Designing an antibody Fv against an Actinomycetes PH domain-containing protein

The target is a PH domain-containing protein from Actinomycetes: MRTKPATAAEVDAWLTVLHRRGHLHDVQAHPDGTWTVQERPTDAPWTLHHPVLAMDWIAQVVHRARAGQRNGRR

The starting binder, numbered sequentially along each of VH and VL, is: VH: QVQLVQSGAEVKKPGASVKVSCKASGYTFTYYAIHWVRQAPGQGLEWMGYIDPDDGDTSYHQNFKDRVTMTRDTSISTAYMELSRLRSDDTAVYYCARDFIFDASATRLDIWGQGTTVTVSS VL: DIVMSQSPSSLSASVGDRVTITCKSSQSLYDDDLELNLLAWYQQKPGKSPKLLIYWAKVRGSGVPDRFSGSGSGTDFTLTISSLQPEDFATYYCQQSYDGVTFGQGTKLEIK

All structures and binding outcomes here are computed predictions, not measurements.

What happens with VH F100L, in CDR-H3, where the phenylalanine rests against target W14, M55 and A59?

Prediction: The change is predicted to strengthen binding and is kept. Leucine holds on to target W14 and A59 and trades M55 for V62. Nearby, VH F102 reaches target W14, while VH D103 loses its salt bridge to target R21. The smaller side chain may fit this hydrophobic patch more comfortably.

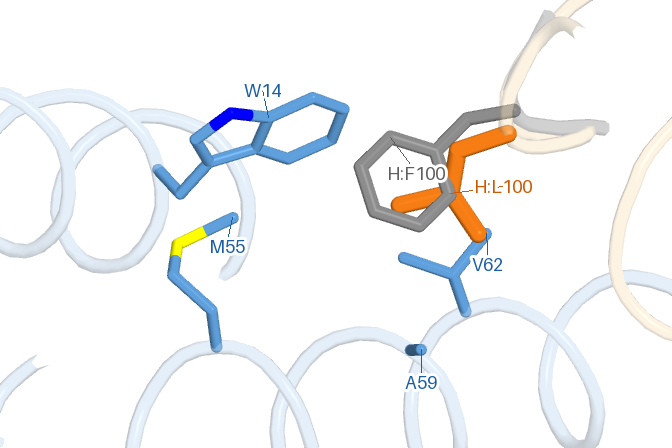
VH F100L beside target W14, M55, A59 and V62, with the old side chain gray, the new one orange and target residues blue. These views use one predicted model apiece and draw its polar contacts as dashes; the text goes by what most predictions agree on, which may be fewer bonds.

How does a variant with VH Y31S, VH F102W, VL R60Y and VL S62T fare? VH Y31 contacts target A59, Q60 and H63, and VH F102 contacts target W14, V17, L18 and V62. In CDR-L2, VL R60 grazes target E10, and VL S62 hydrogen bonds with target P5 and E10.

Prediction: Predicted binding is much weaker, so the variant is dropped. VH S31 only brushes target H63, while VH W102 exchanges target W14 for R21 and H23. VL Y60 stays marginal, and VL T62 lies along target K4 to A6, still bonding to E10. Losing the VH Y31 ring may be costly, but no change is isolated.

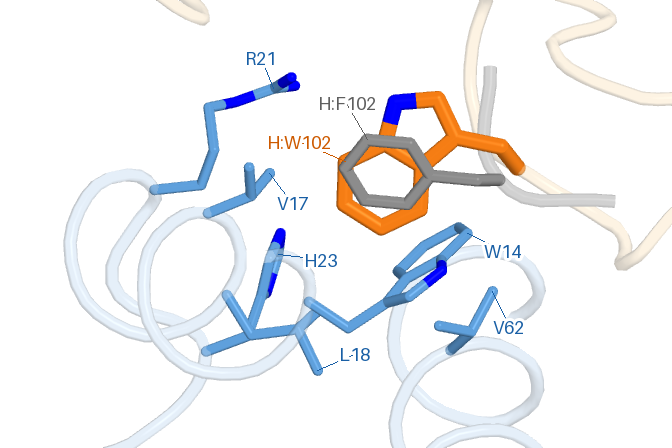
VH F102W among target W14, V17, L18, R21, H23 and V62.

What about VH D52R, VH D54N, VL D33N and VL S62I together? The CDR-H2 aspartates form salt bridges with target R66 and R70, VL D33 has a backbone hydrogen bond to target R21, and VL S62 bonds with target P5 and E10.

Prediction: This set is predicted to be very harmful and is discarded. The binder cannot be placed reliably, so its contacts are unknown. Removing acids and adding an arginine opposite target arginines plausibly spoils the charge match.

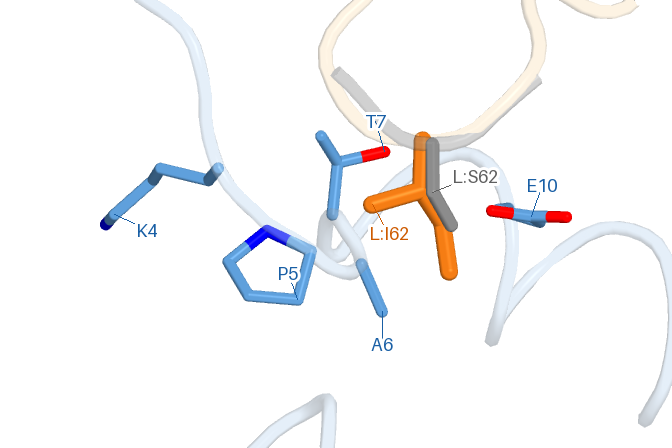
VL S62I, laid onto the earlier design's pose, near target K4, P5, A6, T7 and E10.

In CDR-L1, VL L36 leans on target V17. What does VL L36R do?

Prediction: It is predicted to weaken binding, and leucine stays. The arginine still touches target V17 but brings its positive charge near target R20. A charged group probably suits this nonpolar spot poorly.

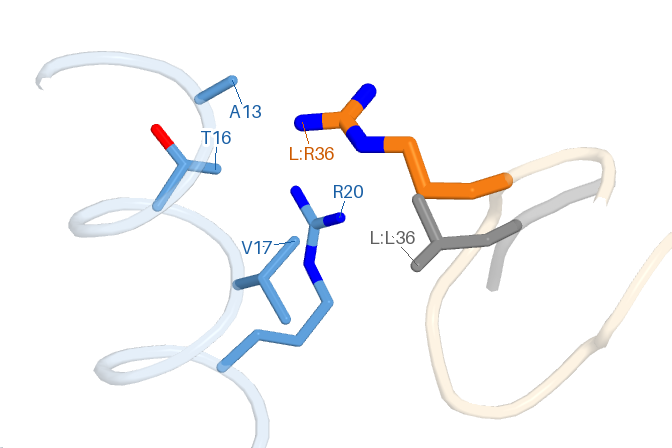
VL L36R with target A13, T16, V17 and R20.

What follows from combining VH D55T, VH L100M, VL L36I and VL V101I? VH D55 pairs with target R70, VH L100 sits against target W14, A59 and V62, and VL L36 touches target V17. VL V101, in CDR-L3, makes no steady contact.

Prediction: Predicted binding is about the same, and the best design so far stands. Methionine keeps the leucine's partners, threonine touches target R70 without a salt bridge, VL I36 skims target V17, and VL I101 remains uninvolved. VH D103 regains its bridge to target R21 as VL D33 loses its bond there, so small effects may cancel.

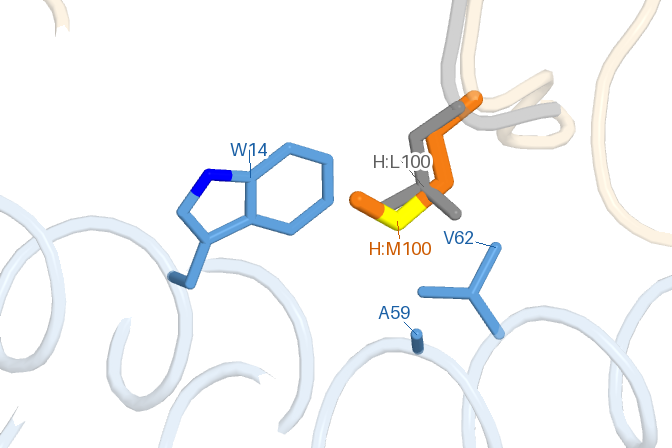
VH L100M against target W14, A59 and V62.

VH F102, in CDR-H3, nestles among target W14, V17, L18 and V62. How does VH F102R fare?

Prediction: The change is predicted to weaken binding greatly and is rejected. No dependable pose emerges. The likely difficulty is burying a charge among hydrophobic side chains on a target already rich in arginine.

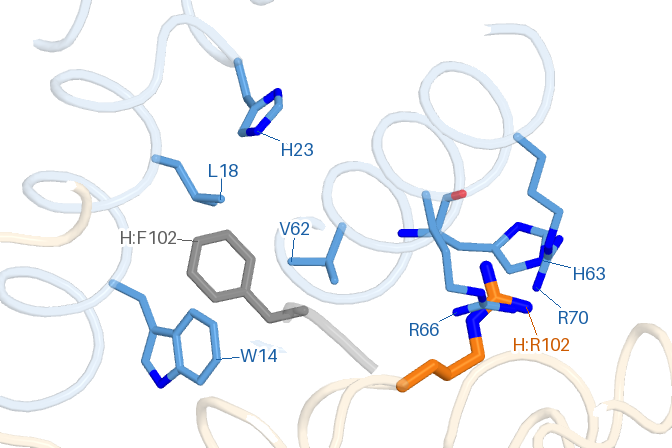
VH F102R, laid onto the earlier design's pose, with target W14, L18, H23, V62, H63, R66 and R70.

Its neighbor VH D103 has no steady target contact in the best design so far. What comes of VH D103E?

Prediction: Predicted binding is stronger, and the change is carried forward with VH F100L. Glutamate forms a salt bridge with target R21. Its extra methylene probably gives easier reach to a partner that aspartate engages in only some designs.

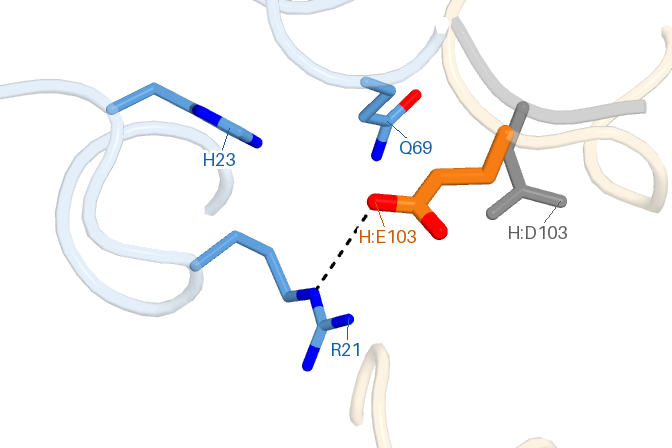
VH D103E near target R21, H23 and Q69.

What does the same substitution do in CDR-H2, as VH D54E, where the aspartate pairs with target R70?

Prediction: It is predicted to be harmless, with no real gain, and is not adopted here. Glutamate makes only glancing contact with target H63, R66 and R70, which suggests that the lost salt bridge contributes little.

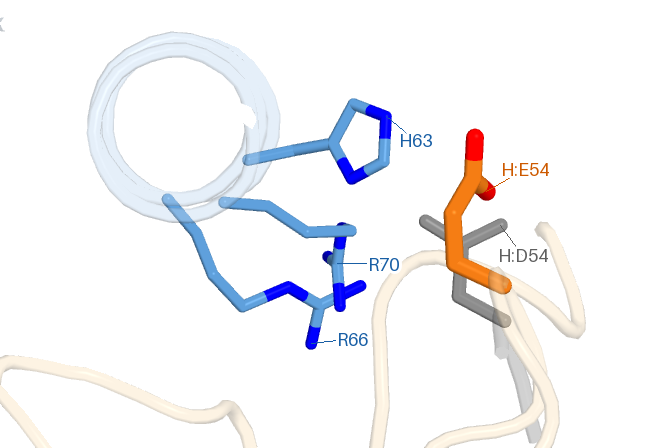
VH D54E beside target H63, R66 and R70.

Back in CDR-H3, VH L100 touches target W14, A59 and V62. What is the effect of VH L100E?

Prediction: This change is predicted to be harmful, so leucine remains. Glutamate retains only target V62, and VL D33 and VL S62 lose their backbone hydrogen bonds to target R21 and E10. A carboxylate presumably gives up water here and gets little in return.

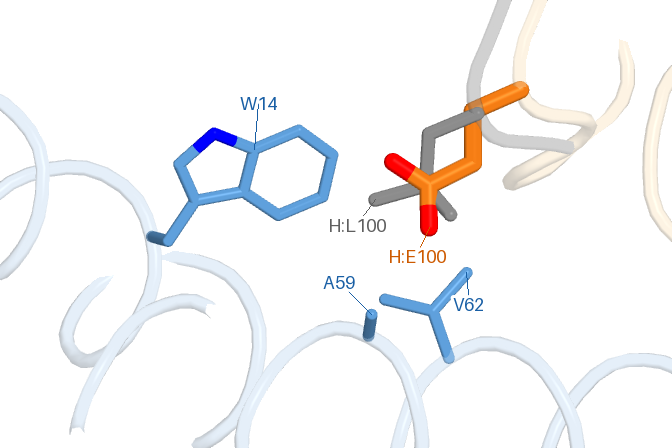
VH L100E with target W14, A59 and V62.

How about VL D33W, at a CDR-L1 position that makes a backbone hydrogen bond to target R21?

Prediction: Predicted binding is weaker, and aspartate is retained. Tryptophan lies against target R21, but the hydrogen bond disappears, as does the packing of VL L34 on that arginine. The bulky ring may disturb how the loop sits.

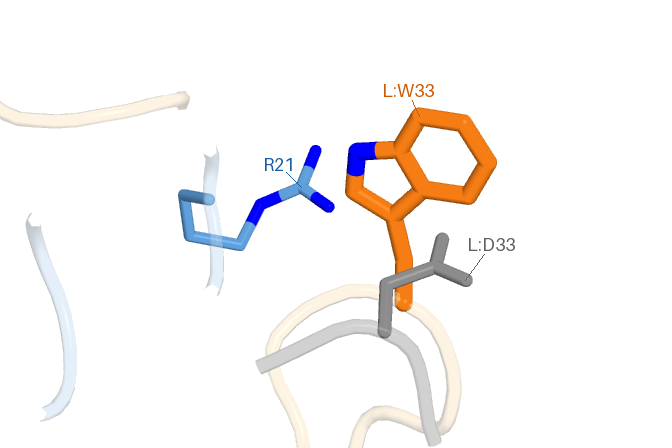
VL D33W next to target R21.

VH E103 in CDR-H3 forms a salt bridge with target R21. What happens with VH E103I?

Prediction: The change is predicted to weaken binding and is set aside. Isoleucine hardly reaches target R21 and cannot pair with its charge. Together with the aspartate comparison, this suggests that both length and negative charge matter here.

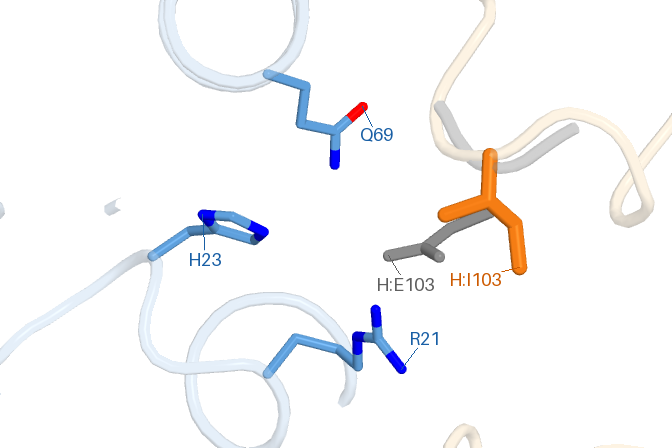
VH E103I near target R21, H23 and Q69.

What if VH receives A33N, D54E, F102L and A106P at once? VH A33 in CDR-H1 and VH A106 in CDR-H3 have no steady contacts. VH D54 pairs with target R70, and VH F102 now touches target W14, V17, L18, R21, H23 and V62.

Prediction: The combination is predicted to be helpful and becomes the best design so far. VH N33 hydrogen bonds to target R66, VH E54 rests on target H63, VH L102 keeps only target W14, and VH P106 has no lasting contact. The new hydrogen bond or a loop stiffened by proline could contribute, but the credit cannot be assigned. Reduced packing at VH 102 does not explain a gain.

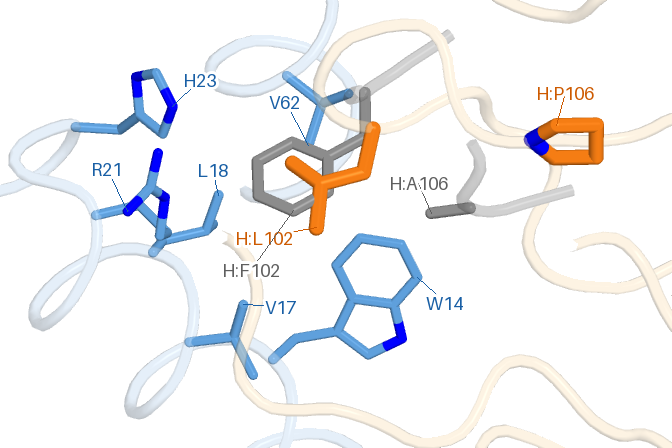
VH F102L and VH A106P with target W14, V17, L18, R21, H23 and V62.

VL D33 still has its backbone hydrogen bond to target R21. What does VL D33E bring?

Prediction: Predicted binding is essentially unchanged, so aspartate stays. Glutamate preserves the bond and adds a salt bridge to target R21. With VH E103 already paired to that arginine, another acid may have little to offer.

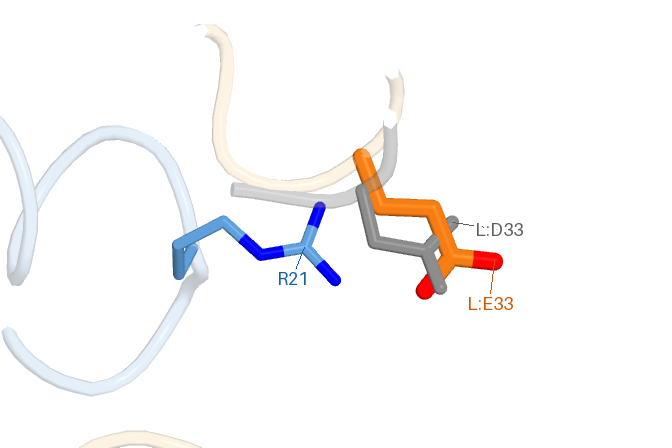
VL D33E beside target R21.

With the VH loops altered and VL L36 still against target V17, how does VL L36R fare in this setting?

Prediction: Here it is predicted to be very harmful, and it is again rejected. Arginine touches target V17 and hydrogen bonds to the backbone of target A13. However, VH Y31 loses target A59, and the bonds from VH N33 to target R66 and from VL D33 to target R21 vanish. Accommodating the long, charged side chain seems to shift the wider interface.

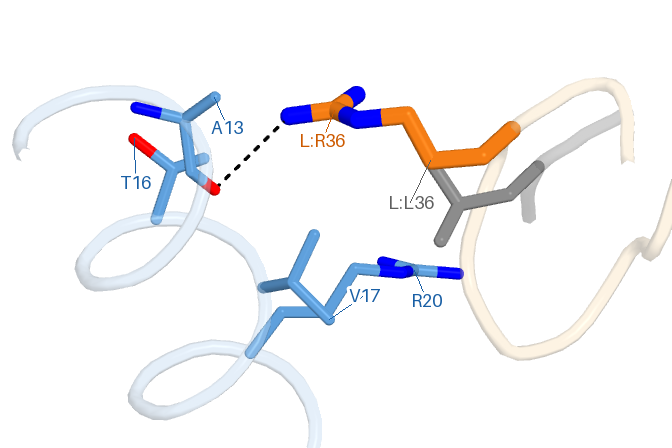
VL L36R among target A13, T16, V17 and R20.

In CDR-L2, VL V59 contacts target E10 and A13. What results from VL V59I?

Prediction: The change is predicted to be harmless but brings no clear benefit, and valine is kept. Isoleucine touches the same residues, so its extra carbon apparently finds nothing new to fill.

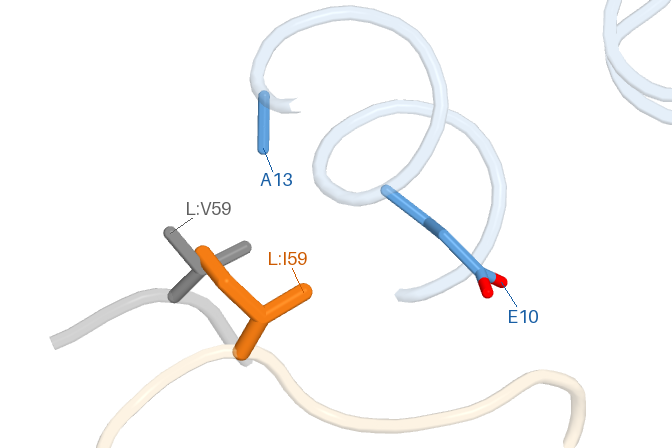
VL V59I against target E10 and A13.

The best design overall carries VH A33N, D54E, F100L, F102L, D103E and A106P, with VL unchanged. Its interface is modelled with confidence, and its predicted binding is much stronger than that of the start. Its sequence is: VH: QVQLVQSGAEVKKPGASVKVSCKASGYTFTYYNIHWVRQAPGQGLEWMGYIDPEDGDTSYHQNFKDRVTMTRDTSISTAYMELSRLRSDDTAVYYCARDLILEASPTRLDIWGQGTTVTVSS VL: DIVMSQSPSSLSASVGDRVTITCKSSQSLYDDDLELNLLAWYQQKPGKSPKLLIYWAKVRGSGVPDRFSGSGSGTDFTLTISSLQPEDFATYYCQQSYDGVTFGQGTKLEIK

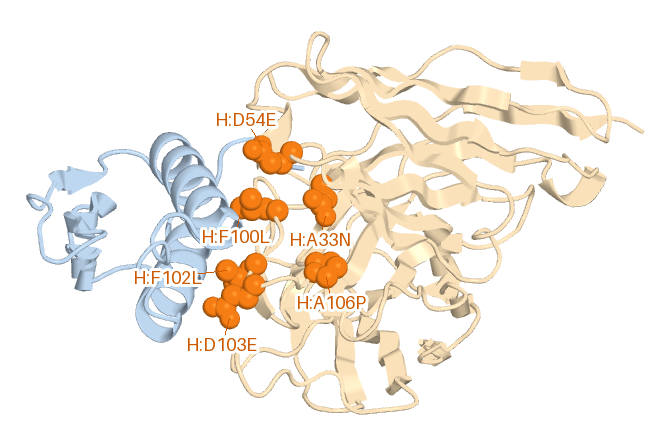
The whole final complex, with the target pale blue, the binder pale orange and the side chains that differ from the start as orange spheres.

What, then, does this target want from a binder? The predictions favor nonpolar side chains against its helical surface around W14, V17, A59 and V62. Leucine suits VH 100 better than phenylalanine or glutamate does, and it also serves at VL 36. VH 102 accepts phenylalanine or, alongside other changes, leucine. Aromatic residues flank this core: VH Y31 lies on target A59, Q60 and H63, while VL Y55 and VL W56, both untested, cover the area around target W14.

Around the core, the predictions favor acidic or polar partners for the target's arginines. The clearest case is glutamate at VH 103 facing target R21, with either acid at VL 33 preserving the backbone bond there. VH D52 and VH N33 engage target R66, though neither is tested alone.

The predictions argue against an acid at VH 100, arginine at VH 102 or VL 36, a bulky ring at VL 33, and loss of the charge at VH 103. An added salt bridge does not always improve predicted binding, and seems most useful where it reaches a target charge that is still unpaired.